The target was an acyl carrier protein from Actinomycetota.

Target sequence: MATTTITRENVEARVVETIAELGPDPAAVTPDATFESLDVDSLDLVELTQVVEDEFGVAIPSEDAVKLKTVGDAIEYVVAHGS

Starting antibody Fv, numbered sequentially along each chain: VH: QVQLQESGPGLVKPSETLSLTCTVSGGSVNSRRSISGWIRQPPGKGLEWIGSIVGGVLPLYNPSLKSRVTISVDTSKNQFSLKMNSMTAADTAVYYCARNQVPEDSRRRGRGRIYFQYWGQGTLVTVSS VL: QSALTQPPSVSGAPGQRVAISCTGSSANIRPGIYVHWYQQLPRTAPKLLIYGNSNRPSGVPDRFSGSQSGTSASLVITGLQPEDEADYFCQSKDSEPFEIVFGTGTKVTVL

Modelled complex:
């Protein structure tokens, strides 16, 4: 069992679940929410990128990770770079 | 507990490269729940963040210094290092290494973990011809 | 780059209350962007004093407290002691571009 099938729904569900485990209220974790508004710091963001890589096989290099501002940015990145 | 020690030259000539190393004890330099960074302080002045490595993998640099700064990790020696090119007299300062490491079982209250709990003693770097 | 603005100095007699402001902008102090505080005794490294706006690390006396409101943060020292004479720096971050920012520093003098 290598990776989960990449659909927007699967990616969103896993990203939201991962962020909620970090502390934010799940109801606040919406695609247009910023990581800053959710209390997601750079350590959390690094952790999220690793969960995404493990689950979906999509690496998020440092140069791209610093550009992600919202939950939706992360979801779209994974959907766009998945195959 | 976590301790940090800077090492490197105290004198650098103009236009040369500064190379400093910070040795970490009491924690792993590549811990995913850590930030390791360099901060400097010109004599009699305030603190300036130079850059950091977050989670052992994500380098972040002060935008005004980014073109001449590289921060790296040597996991075999449990060290992280600073290289700063093209030094000038304006770069004369005390250079600190600093770090925060969140326990693996720590949880989510007290968020905003990008701060520096542990500091080295600092090393004065003078840039002089 | 931006810096967080602090008064250059404040003073008080032993036992008094002093407050140190840390003023930023919506880019670097707002809900979800935390302010941290450091104490720097003369010729020593900074020491973490307050993190996450208001949390004290173990070993920091409860006469130190922090708060954040709007685009500003405040460090309050009650029951001022001679050993509190030091420089104090706030710290937050700016998100565009990402930068860890320190305040300009405040020297606390105990009279």
């Amino acid at each position: 069992m290598a990776t989960t099938t990449i659909t927007r729904e699967n990616v969103e569900a896993r990203v939201v679940e991962t962020i909620a485990e970090l502390g934010p209220d799940p109801a606040a974790v919406t695609p247009d929410a910023t990581f800053e508004s959710l209390d997601v710091d750079s350590l959390d963001l690094v952790e999220l990128t690793q969960v995404v890589e493990d689950e979906f096989g999509v690496a998020i290099p440092s140069e791209d990770a610093v550009k992600l501002k919202t939950v939706g940015d992360a979801i779209e990145y994974v959907v766009a770079h998945g195959s | 507990q976590v301790q940090l020690q800077e090492s490197g030259p105290g004198l650098v000539k103009p236009s040369e490269t500064l190379s400093l190393t910070c040795t970490v004890s009491g924690g792993s330099v590549n811990s995913r729940r850590s930030i390791s960074g360099w901060i400097r302080q010109p004599p009699g002045k305030g603190l300036e963040w130079i850059g950091s490595i977050v989670g052992g993998v994500l380098p972040l640099y002060n935008p005004s210094l980014k073109s001449r700064v590289t921060i790296s990790v040597d996991t075999s020696k449990n060290q992280f290092s600073l290289k700063m090119n093209s030094m000038t007299a304006a770069d004369t300062a005390v250079y600190y290494c600093a770090r925060n490491q969140v326990p693996e079982d720590s949880r989510r209250r007290g968020r905003g973990r990008i701060y520096f709990q542990y500091w080295g003693q600092g090393t004065l770097v003078t840039v002089s011809s | 780059q931006s810096a967080l603005t602090q008064p250059p100095s404040v003073s008080g007699a032993p036992g008094q209350r002093v407050a140190i402001s840390c003023t930023g902008s919506s880019a670097n102090i707002r809900p979800g962007i935390y302010v941290h505080w450091y104490q720097q005794l003369p010729r020593t490294a900074p020491k973490l004093l307050i993190y996450g706006n208001s949390n004290r690390p173990s070993g920091v006396p409860d006469r130190f407290s922090g708060s954040q409101s709007g685009t500003s943060a405040s460090l309050v020292i009650t029951g001022l002691q001679p050993e509190d004479e030091a420089d104090y720096f706030c710290q937050s971050k700016d998100s565009e571009p990402f930068e860890i920012v320190f305040g300009t520093g405040t020297k606390v003098t105990v009279l």

All structures and effects on binding described here were computed, not measured.

The first trial changed heavy-chain Arg113 to Gln and light-chain Tyr34 to Arg. Arg113, in CDR-H3, had formed salt bridges with target Asp41 and Asp44 and rested against Leu43, while Tyr34 had hydrogen-bonded to target Asp39. This variant was predicted to bind far less tightly than the starting design, our baseline, and could not be placed reliably. Glutamine cannot balance the aspartates' charge, a likely cost, though either edit could have been responsible.

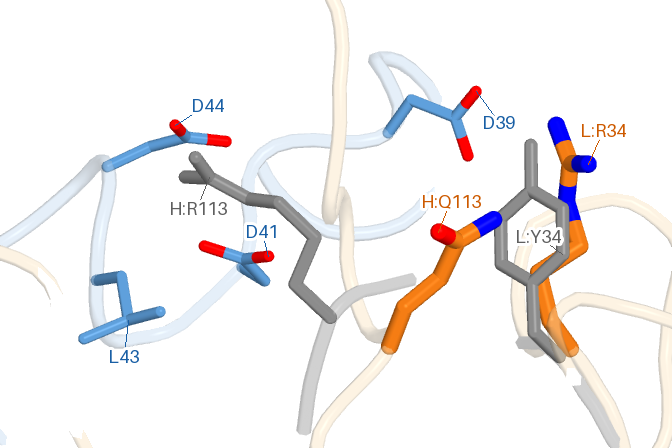
Heavy-chain Arg113 to Gln and light-chain Tyr34 to Arg, overlaid on the earlier pose, with old side chains gray, new ones orange, and target Asp39, Asp41, Leu43 and Asp44 blue. Here and below, any dashes link polar atoms that lie close in one sampled model; the text counts only contacts that most of the models share.

The next trial paired heavy-chain Arg113 to Gln with light-chain Lys93 to Tyr, at a CDR-L3 position without stable target contact. The predicted consequence was weakened binding, again with an uncertain pose. Tyr34 was intact this time, which pointed toward the shared loss of Arg113.

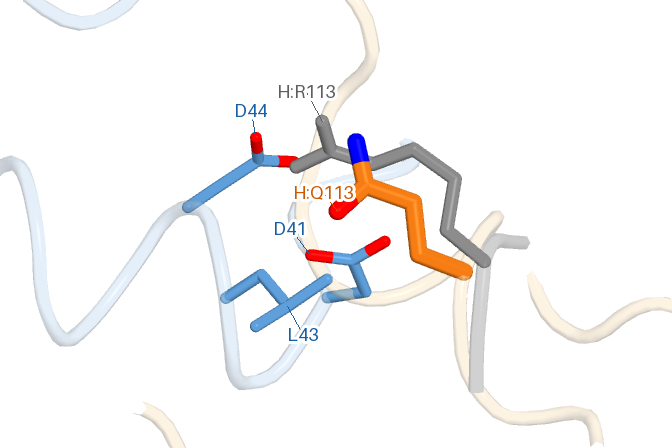
Heavy-chain Arg113 to Gln, overlaid on the earlier pose, with target Asp41, Leu43 and Asp44.

Heavy-chain Arg32 to Leu, Ser34 to Trp and Arg113 to Tyr came next. In CDR-H1, Arg32 had hydrogen-bonded to target Gln50, and Ser34 had grazed target Leu43. Against the baseline, these edits were predicted to leave a much poorer binder. No dependable pose emerged. Tyrosine supplies no positive charge for the aspartates, and the bulky tryptophan may have added crowding.

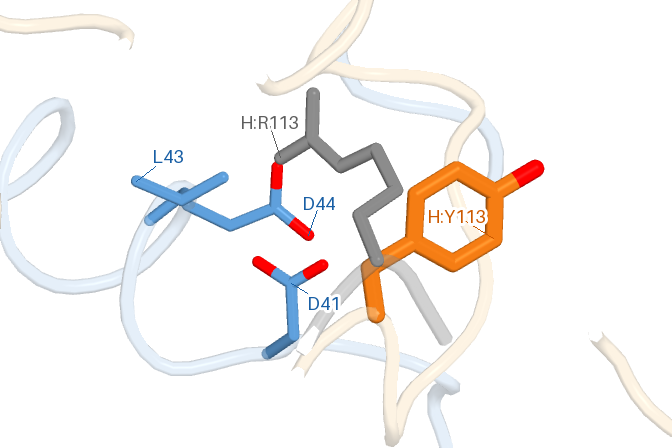
Heavy-chain Arg113 to Tyr, overlaid on the earlier pose, with target Asp41, Leu43 and Asp44.

Another trial combined heavy-chain Ser34 to Trp, Arg111 to Lys and Arg113 to Ile. Arg111 had made a salt bridge with target Asp39. The model suggested that this set severely hindered recognition, and it settled on no pose. Lysine kept the charge at 111, so the tryptophan and the loss of Arg113 were the likelier causes.

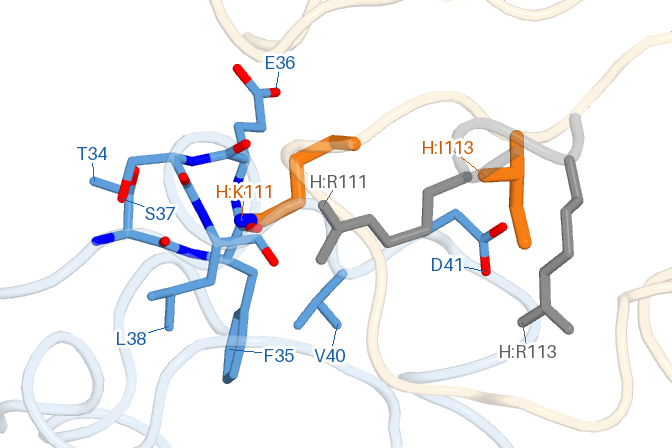
Heavy-chain Arg113 to Ile and Arg111 to Lys, overlaid on the earlier pose, with target residues including Glu36, Val40 and Asp41.

Heavy-chain Asp105 to Gly and Gly112 to Ser were then tried with light-chain Lys93 to Arg. Of the old residues, only Gly112 had reached the target, brushing Asp41. The computed verdict was improved binding, and this became the baseline. Light-chain Arg93 now lay against target Asp41, and light-chain Phe98 against Asp41 and Ser42, although light-chain Tyr34 lost its hydrogen bond and Glu96 came close to the like-charged target Glu36. Arginine's reach and the removal of an aspartate both plausibly suited this acidic target.

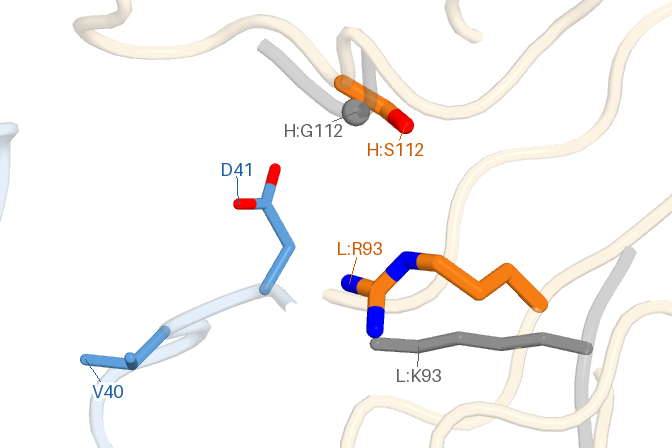
Light-chain Lys93 to Arg and heavy-chain Gly112 to Ser, with the old binder overlaid on the new pose, beside target Val40 and Asp41.

The following trial changed heavy-chain Pro59 to Leu and Glu104 to Asp. Pro59, in CDR-H2, had just skimmed target Ser62, and Glu104 had no lasting contact. The variant was predicted to bind more tightly and was carried forward. Leu59 made a backbone hydrogen bond to Ser62, heavy-chain Leu58 reached target Leu45, and light-chain Arg93 gained a salt bridge with target Glu36. Replacing proline frees a backbone NH and changes a loop's shape, either of which may have helped.

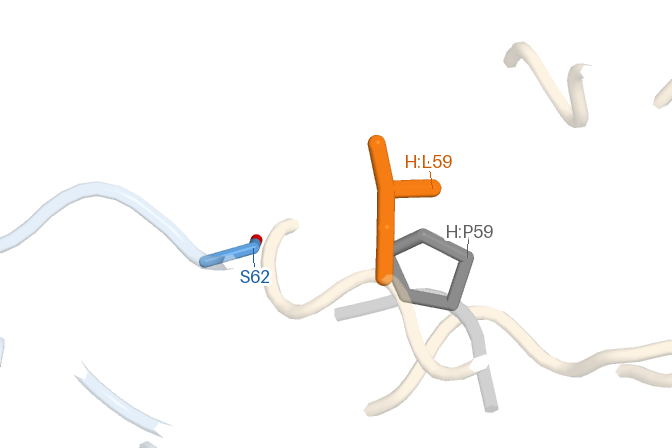
Heavy-chain Pro59 to Leu, with target Ser62.

Heavy-chain Leu58 to Phe came next, with light-chain Asp94 to Gly and Glu96 to Pro. Leu58 had nestled among target Ser42, Leu45, Val46 and Ser62. Asp94 had hydrogen-bonded to target Ser42, and Glu96 had formed a salt bridge with target Lys69. The expected consequence was greatly weakened binding. Phe58 additionally reached target Ala65 and Val66, but both light-chain positions disengaged and the pose shifted, pulling heavy-chain Val57 off target Val46 and Ser62. The ring's wider contact apparently could not offset these losses.

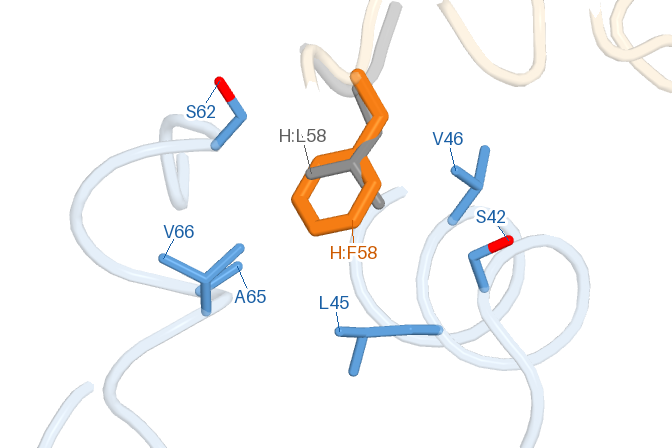
Heavy-chain Leu58 to Phe, with target Ser42, Leu45, Val46, Ser62, Ala65 and Val66.

Heavy-chain Val57 to Ser and Arg113 to Leu were then combined with light-chain Asp94 to His. Val57 had leaned on target Val46 and made a backbone hydrogen bond to Ser62, while Arg113 still held the aspartates and Asp94 held Ser42. The result was predicted to be a far poorer binder than the baseline, with no trustworthy pose. Losing the charge at 113 was again a suspect, and serine offered Val46 little nonpolar surface.

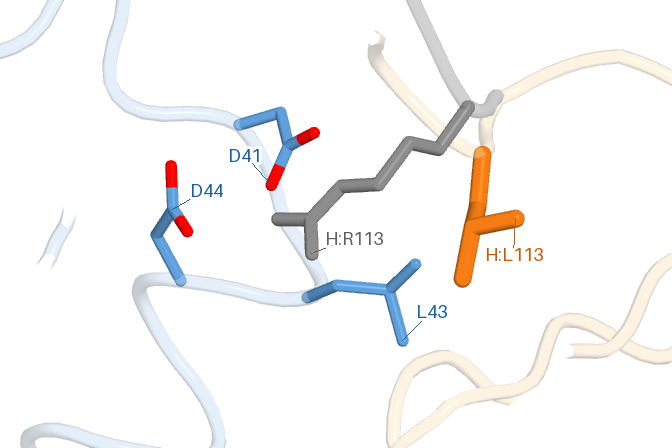
Heavy-chain Arg113 to Leu, overlaid on the earlier pose, with target Asp41, Leu43 and Asp44.

The next trial changed heavy-chain Val57 to Arg and Leu59 to Ile, both residues having bonded to target Ser62 through the backbone. The model suggested that the pair strongly hindered recognition, and the pose was unresolved. A charge may have fitted badly beside target Val46, or the β-branched isoleucine may have distorted the loop.

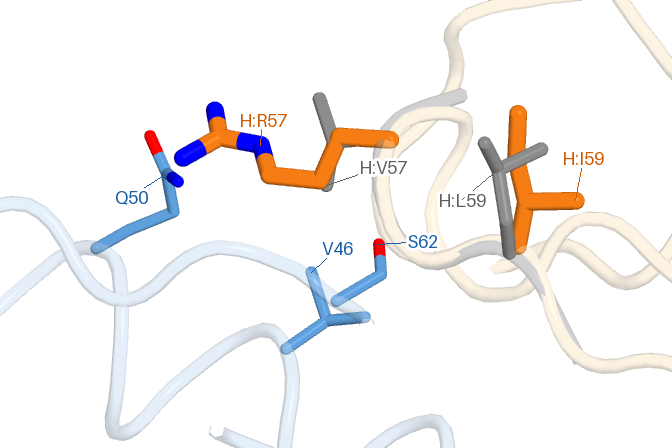
Heavy-chain Val57 to Arg and Leu59 to Ile, overlaid on the earlier pose, with target Val46, Gln50 and Ser62.

Heavy-chain Val54 to Leu and Arg111 to Gly were tried with light-chain Tyr34 to Asn. Val54 had sat against Ser42, Leu43 and Val46 on a target helix. By now Arg111 had no stable contact, and Tyr34 only grazed target Asp39. The computed verdict was sharply reduced binding. The pose moved, and despite new polar contacts elsewhere, heavy-chain Leu54 and Val57 lost target Val46, and heavy-chain Leu58 lost target Leu45. The longer leucine may have pushed CDR-H2 off the helix, though it was not tested alone.

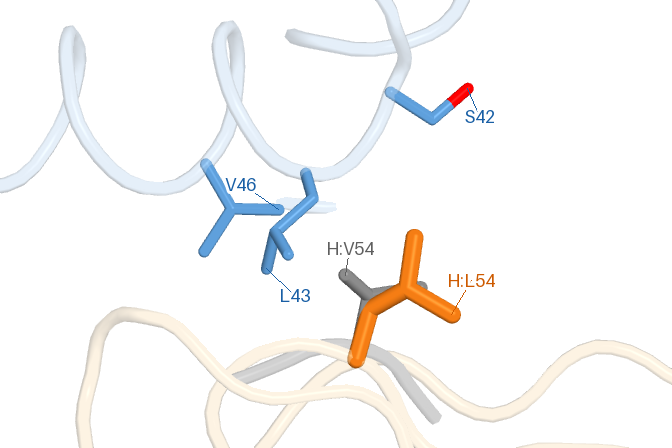
Heavy-chain Val54 to Leu, with target Ser42, Leu43 and Val46.

Heavy-chain Leu58 to Tyr followed, with light-chain Arg30 to Lys and Gly32 to His. Leu58 had occupied the patch around target Val46, Arg30 had made a salt bridge with target Glu36, and Gly32 had brushed target Asp39. This variant was predicted to bind far less tightly, and its placement was uncertain. As with phenylalanine, a ring at 58 may have been too bulky, but the CDR-L1 edits could equally have been responsible.

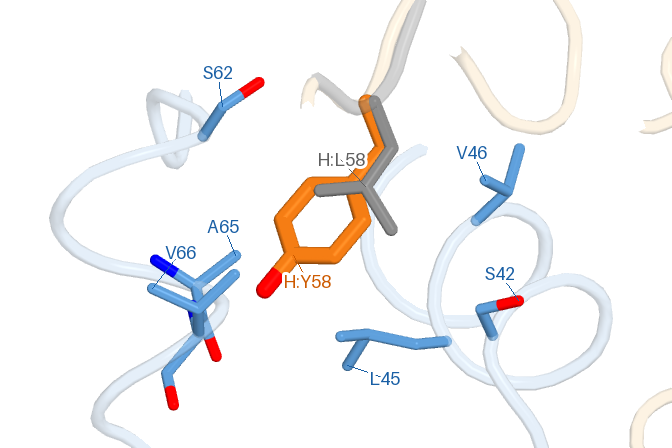
Heavy-chain Leu58 to Tyr, overlaid on the earlier pose, with target residues including Leu45, Val46 and Val66.

Then came heavy-chain Val57 to Tyr and Ser106 to Gly, with light-chain Ile33 to Thr. Val57 had contacted target Val46 and Ser62, Ile33 had skimmed target Glu36, and Ser106 had no persistent contact. The predicted consequence was strengthened binding, making this the baseline. Tyr57 spread across target Val46, Thr49, Pro61 and Ser62 and hydrogen-bonded to the backbone of Ile60, while heavy-chain Leu58 reached target Val66. Neither other new residue engaged the target, so tyrosine was the likeliest contributor, offering a broad ring and a polar tip that serine and arginine did not combine.

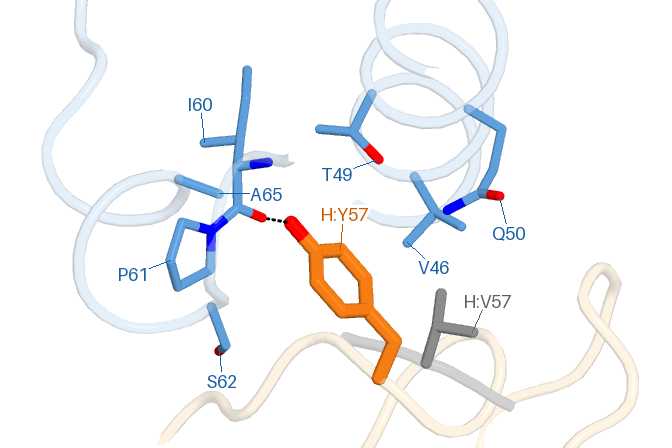
Heavy-chain Val57 to Tyr, with target residues including Val46, Thr49, Ile60, Pro61 and Ser62.

The next trial changed heavy-chain Leu59 to Ser and Arg108 to Leu. Leu59 had kept its backbone bond to target Ser62, whereas Arg108 no longer made a stable contact. These edits were predicted to leave a much poorer binder than the baseline. Ser59 lost the bond, and Leu108 settled against target Leu22 and Glu47. Serine also has a backbone NH, so leucine's side chain may have helped position the loop. Removing a positive charge near this acidic surface could also have hurt.

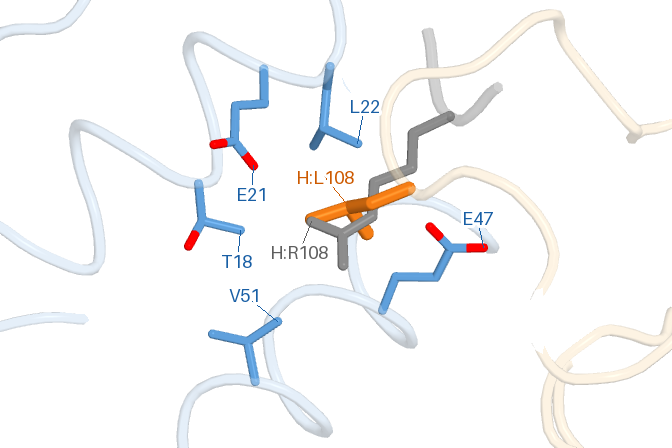
Heavy-chain Arg108 to Leu, with the old binder overlaid on the new pose, beside target residues including Leu22 and Glu47.

Heavy-chain Ile114 to Asn was then paired with light-chain Glu99 to Leu. Ile114 had rested against target Asp41 and Leu43, and Glu99 had no regular partner on the target. The model suggested that the pair enhanced recognition, and both edits were kept. Neither new residue made a stable contact, but heavy-chain Ile35 now met Leu43. The contacts did not really explain the gain, although shedding a negative charge may have helped.

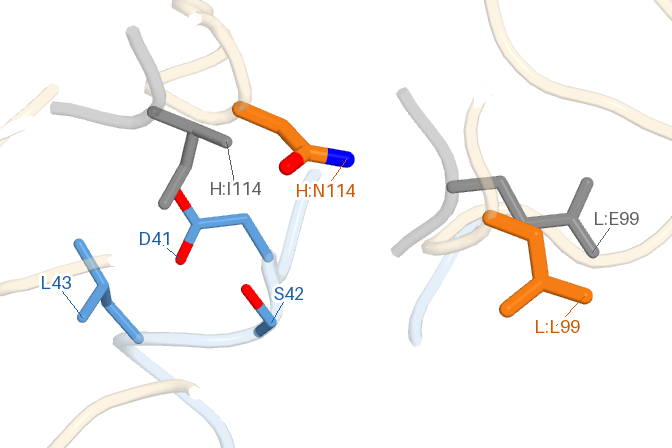
Heavy-chain Ile114 to Asn and light-chain Glu99 to Leu, with target Asp41, Ser42 and Leu43.

Heavy-chain Arg108 to Lys and Arg111 to His were tried with light-chain Arg93 to Ile. Arg108 had grazed target Leu22, Arg111 had brushed target Asp39 and Asp41, and Arg93 had formed a salt bridge with target Glu36. The computed verdict was reduced binding. None of the replacements engaged the target. New hydrogen bonds from heavy-chain Arg113 and Asn114 apparently did not make up for the lost salt bridge and positive charge.

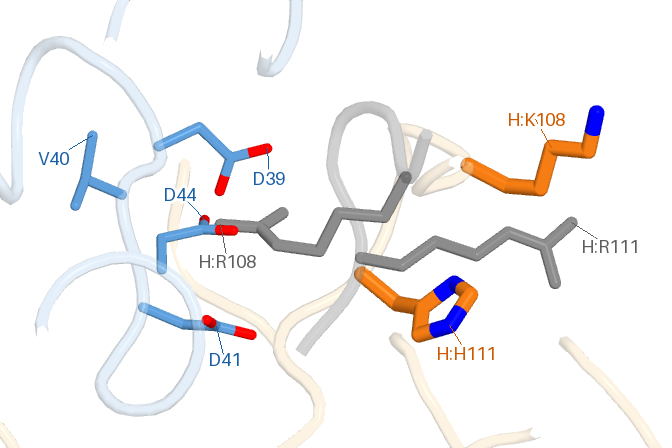
Heavy-chain Arg108 to Lys and Arg111 to His, with target Asp39, Val40, Asp41 and Asp44.

Heavy-chain Val29 to Ile and Arg33 to Asn were combined with light-chain Glu96 to Asn. Val29 had no lasting contact, Arg33 had skimmed target Leu43, and Glu96 had paired with target Lys69. The variant was predicted to bind about as tightly as the baseline and was not adopted. The Lys69 salt bridge and heavy-chain Ile35's contact with Leu43 disappeared. Gains elsewhere may have compensated, including heavy-chain Leu58 against target Leu45 and a hydrogen bond from heavy-chain Asn114 to target Ser42.

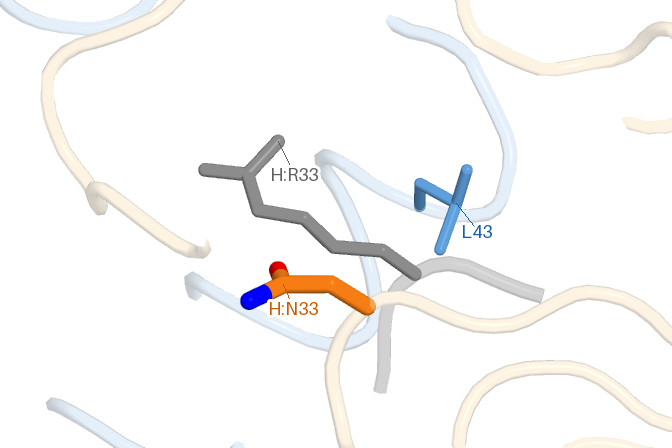
Heavy-chain Arg33 to Asn, with target Leu43.

The best design overall carried heavy-chain Val57 to Tyr, Pro59 to Leu, Glu104 to Asp, Asp105 to Gly, Ser106 to Gly, Gly112 to Ser and Ile114 to Asn, with light-chain Ile33 to Thr, Lys93 to Arg and Glu99 to Leu. It was predicted to bind far better than the starting design, with a confidently modelled interface.

Final sequence: VH: QVQLQESGPGLVKPSETLSLTCTVSGGSVNSRRSISGWIRQPPGKGLEWIGSIVGGYLLLYNPSLKSRVTISVDTSKNQFSLKMNSMTAADTAVYYCARNQVPDGGRRRGRSRNYFQYWGQGTLVTVSS VL: QSALTQPPSVSGAPGQRVAISCTGSSANIRPGTYVHWYQQLPRTAPKLLIYGNSNRPSGVPDRFSGSQSGTSASLVITGLQPEDEADYFCQSRDSEPFLIVFGTGTKVTVL

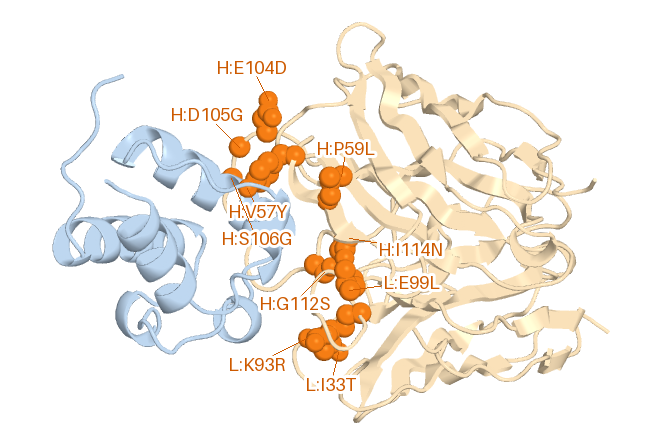
The final complex, with the target pale blue, the binder pale orange, and side chains differing from the start as orange spheres.

The predictions favored a binder that met the target's acidic residues with arginines and covered the neighboring nonpolar surface with CDR-H2. Heavy-chain Arg113 paired with target Asp41 and Asp44, and light-chain Arg30 and Arg93 with target Glu36. Light-chain Tyr34 and the backbone of heavy-chain Gly110 hydrogen-bonded to target Asp39, while light-chain Phe98 covered Asp41 and Ser42. Around target Leu43, Val46 and Val66, the preferred heavy-chain residues were Ile35, a compact Val54 and an aliphatic Leu58, with Tyr57 reaching the target's Ile60 backbone and Leu59 bonding to Ser62. The salt bridge between light-chain Glu96 and target Lys69 appeared dispensable.

Since every trial combined edits, the cautions remained inferences. The predictions argued most consistently against a neutral residue at heavy-chain 113, and more tentatively against stripping positive charge elsewhere, enlarging heavy-chain 54 or 58, placing serine or arginine at 57, or exchanging Leu59 for serine or isoleucine.